The starting design was an antibody Fv modelled against N(4)-acetylcytidine amidohydrolase from Gallibacterium. It lay across the target's strands and reached the neighbouring helices, with the heavy chain supplying most of the interface. All structures and outcomes here were computed rather than measured, so every effect on binding should be read as a prediction.

Target sequence: MKEITFYQCFRENILNGSKTITIRDDSEKDFKIGSIIDVFTFEQHQWFAKIKILAVTPIQFSQLTEMHAQQENMTLTELKQVIRQIYPNVEQLFVIHYQLVSTDGVNER

Starting design: VH: QVQLVQSGAEVKKPGASVKVSCKAFGYTLTNHAIHWVRQAPGQGLEWVGWIIFSDAYTNYAQKFQGRVTMTRDTSISTAYMELSRLRSDDTAVYYCARTGVRSLGFVIWGQGTMVTVSS VL: DIQMTQSPSSVSASVGDRVTIACRASESISNYLNWYQQRPGKAPQLLIYAASNLQSGVPSRFSGSGSGTDFTLTINSLQPEDFATYYCQQDFGEGYTFGGGTKLEIK

Modelled complex:
């Protein structure tokens, strides 16, 4: 996979470093570790960053922890609600760890 | 200001293990990887691996796979690198380092820990 | 693993000189290359990231260029504090490979 999308509401937290993972289902698990990929908003497909994929690790929904919530910059209750809104019936998920590499420059200051 | 402070010099015999610590001051280590880099006397820099502090996920250079273990203690903001089955060619200064928020360059470095392996 | 080759291994120069240090990757790394300065007995310090971006606090006499496999660090007017060892480092792949270093010595 050479790109990824996020809802616009996550953009600021990705750019400021407070959100450093994303949790996806099976359809979005096939990122090559070490690859650098383009990041777009979901709503407008507007490029805003490049990220380096550090790891892709399987997790069950029931195994989500406060640590994952912290890496997502939300409470565990919020994290579970967001995931169920996107993936209503999925138990097998994948934690994608990433490092911000470059940005569109708009928020660098 | 952010600072990484490492444990003191170690002298070890071949076959032993060494555990080097790296304590962060001035920020939390929560979401960023801590890298380890070594330098043998008079030689260049060699990447050993990284640990993501918040969940202890690790990635090691192939050369060190099976001999290195990276851990952390979140309660004291400290990362550790342990190298086992030491050989004389493991004699080096070991650094911890951290990337920038928006770039992959190693912006913050510890002062280094000399590990000497001799019989 | 991506191999990084620096040249020259050492260079002698005088204060005020312009010095160029080369770094070559064994495969294309786009612009994912960093440059570090290391003074004797000190930890390395980041000078340049992403091939050409000057790290905050680094003097403008330092510049980086290149992409793909061939990269250059240039120091335009050497100062006494610039006599050190310089390393390139790729961060494109899974590993983080350093070049062998270039020692810049006073003539």
């Amino acid at each position: 996979m050479k790109e990824i999308t996020f809802y616009q509401c996550f953009r600021e937290n990705i750019l400021n470093g407070s959100k450093t993972i994303t949790i996806r289902d099976d359809s979005e698990k096939d990122f090559k570790i070490g690859s650098i990929i383009d990041v777009f908003t979901f709503e407008q497909h507007q490029w805003f960053a490049k990220i380096k994929i550090l790891a892709v690790t399987p997790i069950q929904f029931s195994q989500l922890t406060e640590m994952h919530a912290q890496q997502e910059n939300m409470t565990l209750t919020e994290l579970k609600q967001v995931i169920r809104q996107i993936y209503p019936n999925v138990e097998q998920l994948f934690v994608i760890h990433y490092q911000l590499v470059s940005t569109d420059g708009v928020n660098e200051r | 200001q952010v600072q990484l402070v490492q444990s003191g010099a170690e002298v070890k015999k071949p076959g032993a293990s060494v555990k080097v610590s790296c304590k962060a001051f001035g920020y939390t280590l929560t979401n960023h990887a801590i890298h380890w880099v070594r330098q043998a006397p008079g030689q260049g820099l060699e990447w050993v691996g990284w640990i993501i502090f918040s969940d202890a996920y690790t990635n090691y250079a192939q050369k060190f796979q099976g001999r290195v273990t990276m851990t952390r203690d979140t309660s004291i903001s400290t990362a550790y690198m342990e190298l086992s089955r030491l050989r004389s060619d493991d004699t080096a200064v070991y650094y911890c380092a951290r990337t920038g928020v928006r770039s992959l360059g190693f912006v913050i470095w510890g002062q280094g820990t000399m590990v000497t392996v001799s019989s | 693993d991506i191999q990084m080759t620096q040249s020259p291994s050492s260079v002698s120069a005088s204060v005020g000189d312009r010095v160029t240090i080369a770094c070559r990757a064994s495969e294309s790394i786009s612009n994912y290359l960093n440059w570090y300065q290391q003074r004797p007995g000190k930890a390395p310090q980041l000078l340049i990231y992403a091939a050409s971006n000057l790290q905050s606090g680094v003097p403008s006499r330092f510049s980086g260029s290149g992409s793909g496999t061939d990269f250059t660090l240039t120091i335009n007017s050497l100062q006494p504090e610039d006599f050190a060892t310089y390393y390139c480092q790729q961060d494109f792949g899974e590993g983080y490979t350093f070049g062998g270093g270039t020692k810049l010595e006073i003539k």

Residues are numbered sequentially along each chain, without an antibody numbering scheme. In CDR-H2, heavy-chain Trp50, Ile52 and Tyr57 covered target Leu54, Ala55, Thr57 and His97, while heavy-chain Ser54 and Asp55 hydrogen-bonded to target Gln71 and His97, respectively. CDR-H3 gathered around target Gln99, and heavy-chain Arg102 reached the backbone of target Leu15. Light-chain Tyr96 and the backbones of light-chain Asp91 and Gly93 hydrogen-bonded to target Lys52.

## Candidate 1: heavy-chain position 33

The heavy-chain swap A33L came out ahead in the prediction and became the template, the best design so far and the basis for further swaps. Ala33 had made no steady contact, whereas leucine packed against target Leu54 and Gln99. The longer nonpolar side chain probably filled space that a methyl group could not reach.

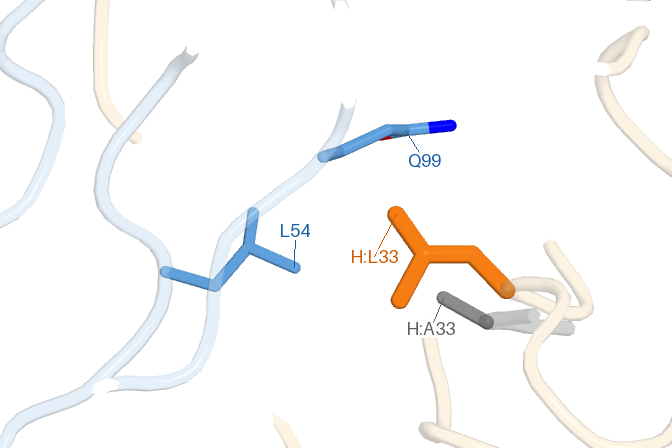
Heavy-chain A33L beside target Leu54 and Gln99, with the old side chain in gray, the new one in orange and target residues in blue. Dashes in these pictures mark polar contacts in a single prediction; only those that persist from model to model count as bonds in the text.

## Candidate 2: an aromatic ring at position 33

Heavy-chain L33Y gave a poorer predicted binder, and leucine stayed. Tyrosine met the same target residues, Leu54 and Gln99, and the CDR-H3 backbone even gained hydrogen bonds to the latter, so the contacts did not explain the loss. With leucine ahead of both alanine and tyrosine, the site appeared to suit a medium-sized aliphatic group.

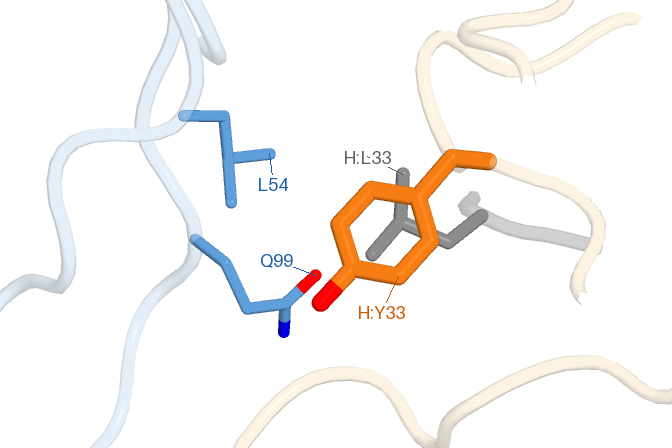
Heavy-chain L33Y beside target Leu54 and Gln99.

## Candidate 3: heavy-chain positions 30 and 57

With heavy-chain T30I+Y57L, the modelled interface improved, and both swaps entered the template. Thr30 had only grazed target Gln70, but isoleucine packed against it. Leu57 kept tyrosine's contacts with target Ala55 and Thr57 and added His97, although heavy-chain Asn31 lost its packing against target Thr20. Either aliphatic side chain may have fitted more closely, and their contributions could not be separated.

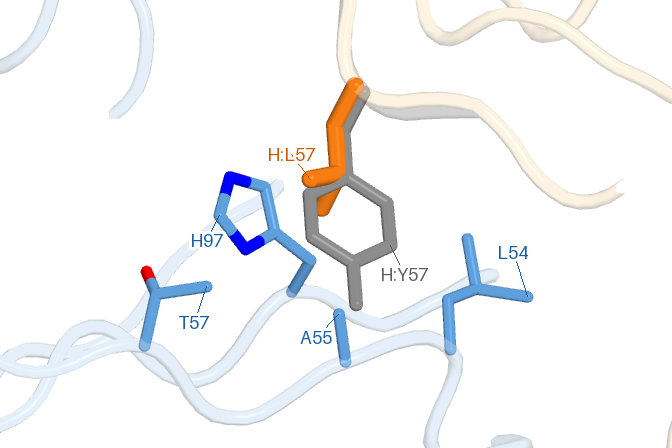
Heavy-chain Y57L with target Leu54, Ala55, Thr57 and His97.

## Candidate 4: CDR-H2 and CDR-L2

Heavy-chain W50N + light-chain S52G was predicted to be harmful and was set aside. Trp50 had rested against target Leu54, while the small, polar asparagine found no lasting partner. Light-chain position 52 had no steady contact in either form. Lost hydrophobic cover over target Leu54 was therefore the likelier cause, though neither swap was tested alone.

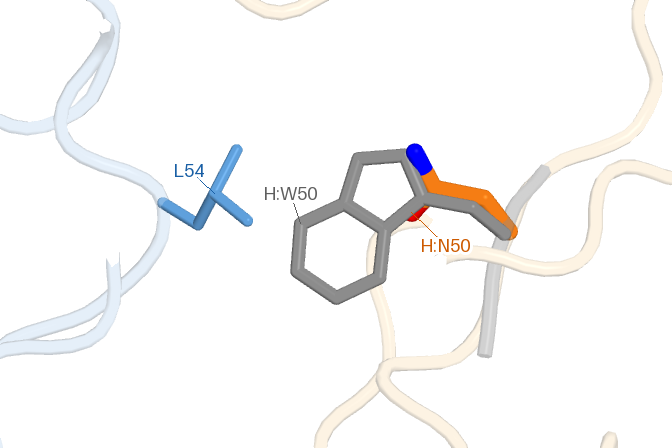
Heavy-chain W50N beside target Leu54.

## Candidate 5: across the heavy-chain loops

Heavy-chain I30T+I52L+V101R fell behind in the prediction, leaving the template unchanged. Returning to Thr30 removed the packing against target Gln70, and Leu52 met target His97 as isoleucine had. Arg101 replaced valine's glancing contacts with a hydrogen bond to the backbone of target Asn16. Packing against target Thr57, Gln71 and Gln99 was lost elsewhere, and these scattered losses may have outweighed the new bond.

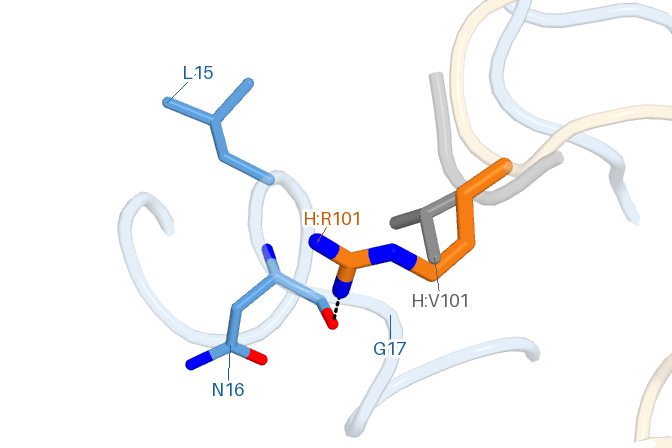
Heavy-chain V101R near target Leu15, Asn16 and Gly17.

## Candidate 6: within CDR-H3

Heavy-chain V101K+R102G+F106L produced a far poorer predicted binder and was discarded. Arg102 had bonded to the backbone of target Leu15 and lain against target Leu100, interactions that glycine could not maintain. Lys101 gained packing against target Asn16, position 106 stayed out of steady contact, and light-chain Tyr96 lost its bond to target Lys52. Arginine offers both a long packing surface and donors for backbone oxygens, so its removal was a plausible, though not isolated, cause.

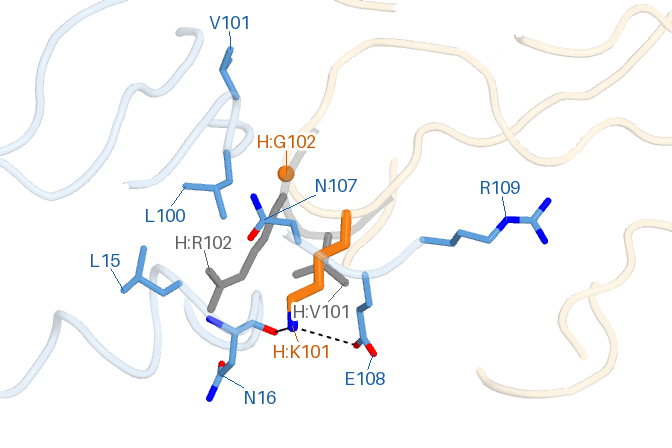
Heavy-chain R102G and V101K with target residues including Leu15, Asn16, Leu100 and Val101.

## Candidate 7: heavy-chain positions 57 and 100

Heavy-chain L57R+G100S came out far behind in the prediction and was not kept. The antibody could not be placed reliably on the target, so its new contacts were unknown. In the template, Leu57 had packed against target Ala55, Thr57 and His97, and Gly100 had brushed target Gln99. A long, charged side chain might have disrupted the former patch, or serine might have strained CDR-H3.

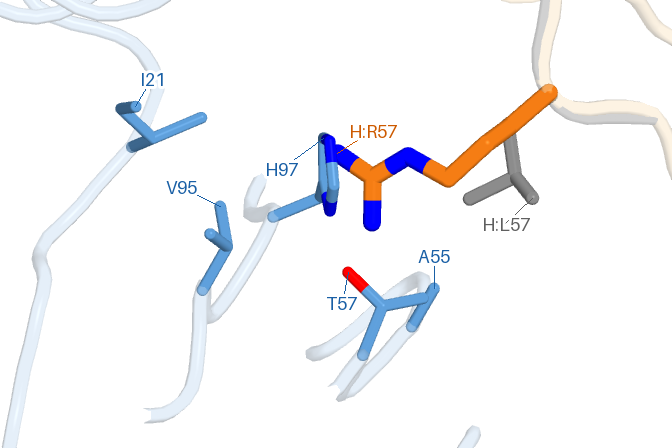
Heavy-chain L57R, laid onto the earlier design's pose, with target Ile21, Ala55, Thr57, Val95 and His97.

## Candidate 8: heavy-chain position 54

The heavy-chain swap S54G was predicted to be helpful and was carried forward. Serine had packed against and hydrogen-bonded to target Gln71, whereas glycine only skimmed target Met67 and Gln71. Elsewhere, however, heavy-chain Ile30 gained packing against target Met67, and heavy-chain Asn31 both packed against and bonded to target Thr20. Removing the side chain may have let neighbouring CDR-H1 settle closer, repaying the lost bond.

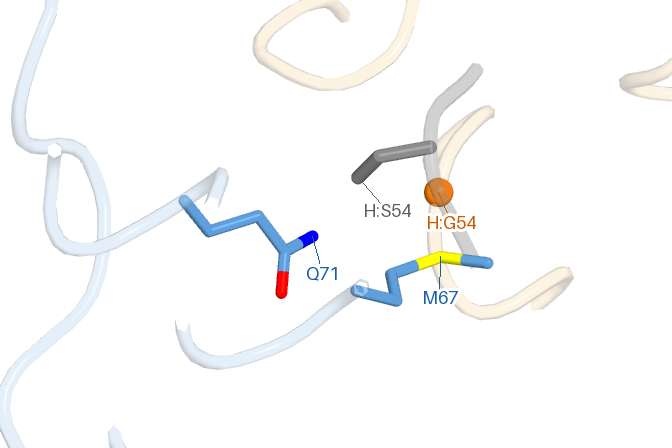
Heavy-chain S54G beside target Met67 and Gln71.

## Candidate 9: CDR-H2 and CDR-L3

Heavy-chain I52L+L57I + light-chain F92Y made a better predicted binder, which became the template. Leu52 retained contact with target Leu54 and His97, and packing at position 57 moved from target Thr57 to Ala55. Light-chain Tyr92 remained as peripheral as phenylalanine had been. Farther away, the backbones of heavy-chain Gly100, Val101 and Ser103 gained hydrogen bonds to target Gln99, while some other CDR-H3 contacts lapsed. These conservative swaps may have reseated that loop, but none could be credited individually.

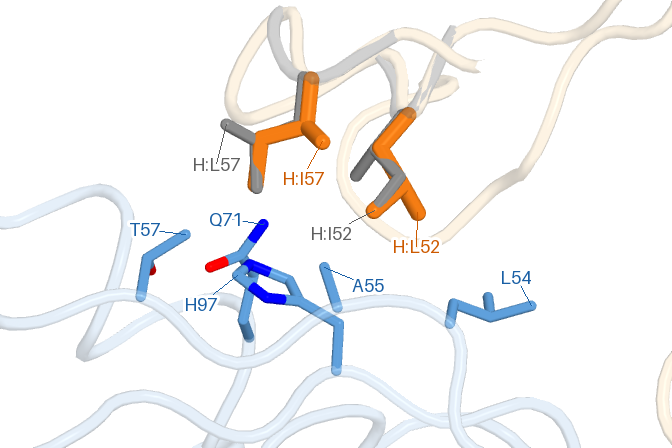
Heavy-chain I52L and L57I with target Leu54, Ala55, Thr57, Gln71 and His97.

## Candidate 10: CDR-H2 and the light-chain framework

After heavy-chain D55G + light-chain Y49F, the modelled interface deteriorated, and the template stood. Asp55 had packed against target Met67 and His97 and hydrogen-bonded to target Gln71 and His97. Glycine kept only a faint contact with that glutamine. Light-chain position 49 went from no steady contact to grazing target Val106. The missing carboxylate, a good acceptor for amide and imidazole donors, seemed the more probable cause within this pair.

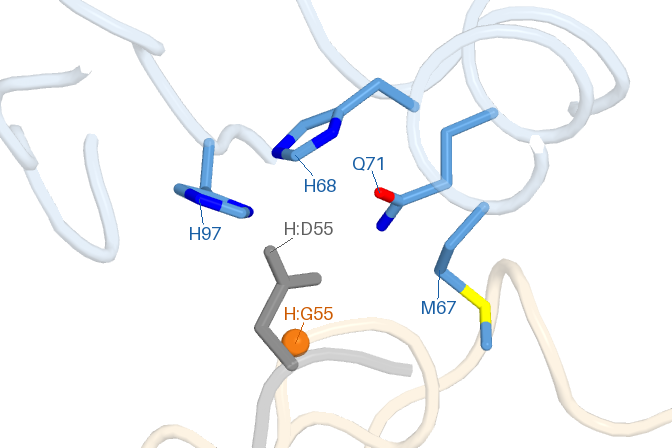
Heavy-chain D55G with target Met67, His68, Gln71 and His97.

## Candidate 11: within CDR-H2

Heavy-chain W50V+L52Y+G54N was predicted to be very harmful and was dropped. Trp50 and Leu52 had both covered target Leu54, and neither replacement did. Tyr52 stayed against target His97 and bonded to target Thr20. Asn54 packed against target Met67 and Gln71, while heavy-chain Ile30 lost its hold on both. The new contacts apparently could not offset the uncovered leucine and the disturbance to CDR-H1, though each swap's share remained unknown.

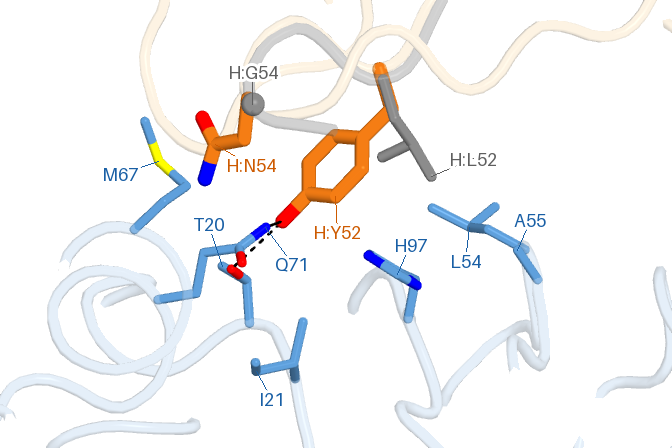
Heavy-chain L52Y and G54N with target residues including Thr20, Leu54, Met67, Gln71 and His97.

## Candidate 12: heavy-chain position 57

Heavy-chain I57M came out behind in the prediction, so isoleucine was retained. Methionine packed against target Thr57 instead of Ala55, and heavy-chain Ile30 and Asp55 lost their hydrogen bonds to target Gln71. A compact, branched side chain may have positioned the surrounding loops better than a longer, flexible one of similar hydrophobicity.

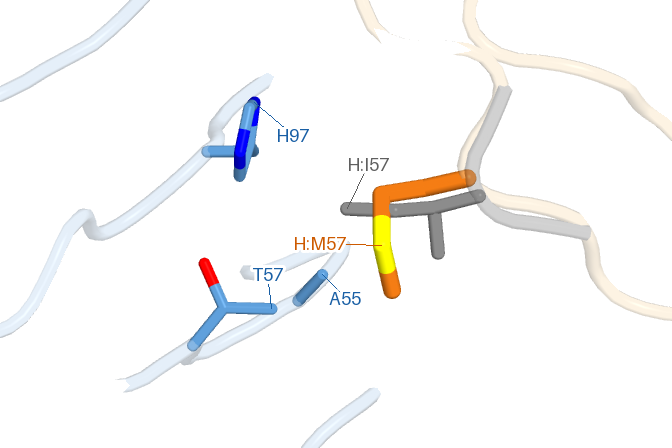
Heavy-chain I57M beside target Ala55, Thr57 and His97.

## Candidate 13: CDR-H3 and CDR-L3

Heavy-chain S103T + light-chain Y92L+E94I was a poorer predicted binder and was not adopted. Thr103 preserved the backbone bond to target Gln99 and added packing against target Glu108. Light-chain position 92 remained marginal, while light-chain Ile94 only brushed target Ile33, against which glutamate had packed. That loss may have mattered, but the contacts gave no decisive explanation.

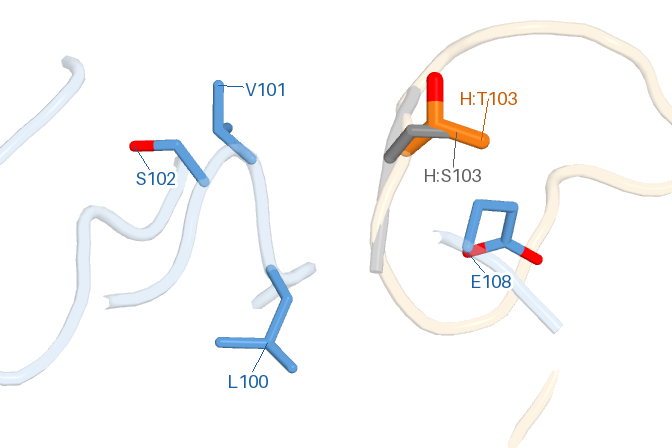
Heavy-chain S103T with target Leu100, Val101, Ser102 and Glu108.

## Candidate 14: heavy-chain positions 54 and 104

With heavy-chain G54L+L104V, the modelled interface deteriorated, and neither swap was kept. The new leucine packed against target Met67 and Gln71, but heavy-chain Ile30 lost those partners, as it had in the candidate carrying Asn54. Leu104 had spanned target Lys52, Gln99 and Val101, whereas the shorter valine scarcely reached the surface. Crowding at one site and a gap at the other could each have contributed.

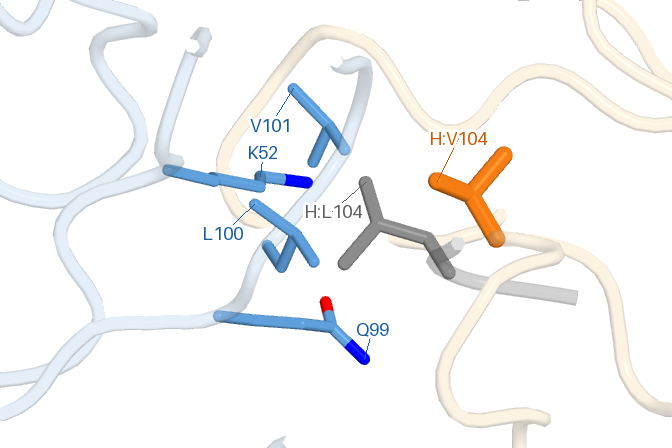
Heavy-chain L104V with target Lys52, Gln99, Leu100 and Val101.

## Candidate 15: heavy-chain position 100

Heavy-chain G100V was predicted to be harmful, and glycine remained. Valine made no steady contact, and the backbone bonds to target Gln99 disappeared at this position and at heavy-chain Val101 and Ser103. Glycine probably permitted a loop shape that branched valine resisted, a reading also compatible with the earlier candidate containing G100S.

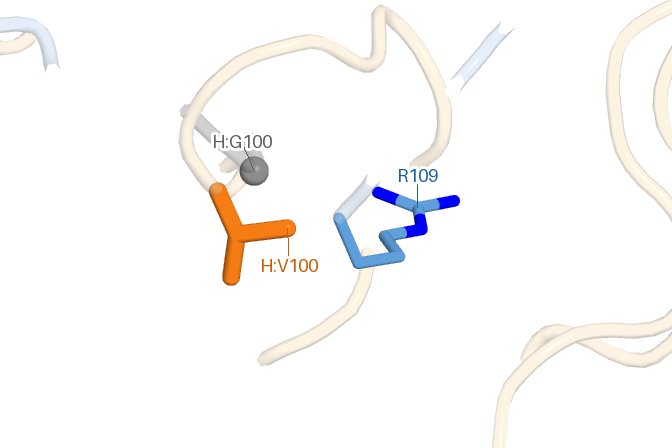
Heavy-chain G100V with target Arg109.

## The final design

The best design overall was candidate 9, a far better predicted binder than the start, with a confidently modelled interface. It carried heavy-chain T30I+A33L+I52L+S54G+Y57I and light-chain F92Y.

Final design: VH: QVQLVQSGAEVKKPGASVKVSCKAFGYTLINHLIHWVRQAPGQGLEWVGWILFGDAITNYAQKFQGRVTMTRDTSISTAYMELSRLRSDDTAVYYCARTGVRSLGFVIWGQGTMVTVSS VL: DIQMTQSPSSVSASVGDRVTIACRASESISNYLNWYQQRPGKAPQLLIYAASNLQSGVPSRFSGSGSGTDFTLTINSLQPEDFATYYCQQDYGEGYTFGGGTKLEIK

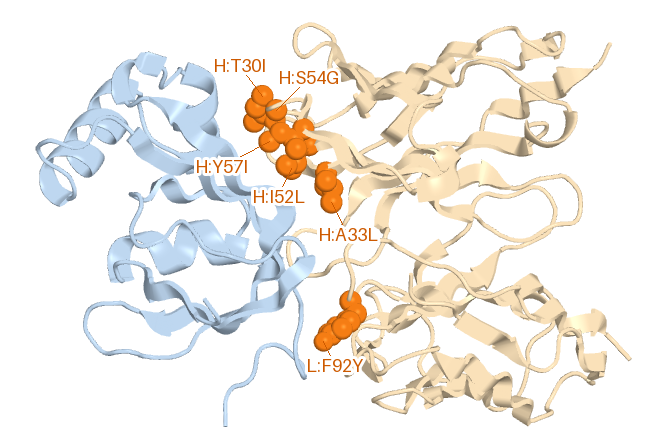
The whole final complex, with the target in pale blue, the binder in pale orange and side chains that differ from the start as orange spheres.

## What the predictions favored

The predictions favored hydrophobic cover over target Leu54, Ala55 and His97, supplied by heavy-chain Leu33, Trp50, Leu52 and Ile57. Shape mattered, since leucine outperformed alanine and tyrosine at position 33, and isoleucine outperformed methionine at 57. Beside target Met67 and Gln71, the preferred heavy chain combined nonpolar Ile30 and hydrogen-bonding Asp55 with glycine at 54.

Around target Gln99, the models favored backbone hydrogen bonds from a CDR-H3 containing Gly100, with heavy-chain Arg102 reaching target Leu15 and heavy-chain Leu104 lying across the strands. Light-chain Asp91, Gly93 and Tyr96 held target Lys52, although they were never varied.

Single swaps argued against serine at heavy-chain position 54 and valine at 100. Combined swaps argued, less specifically, against shrinking heavy-chain Trp50, Asp55, Arg102 or Leu104, or placing arginine at 57. An added local contact was generally not favored when it cost neighbouring loops their own hold on the target.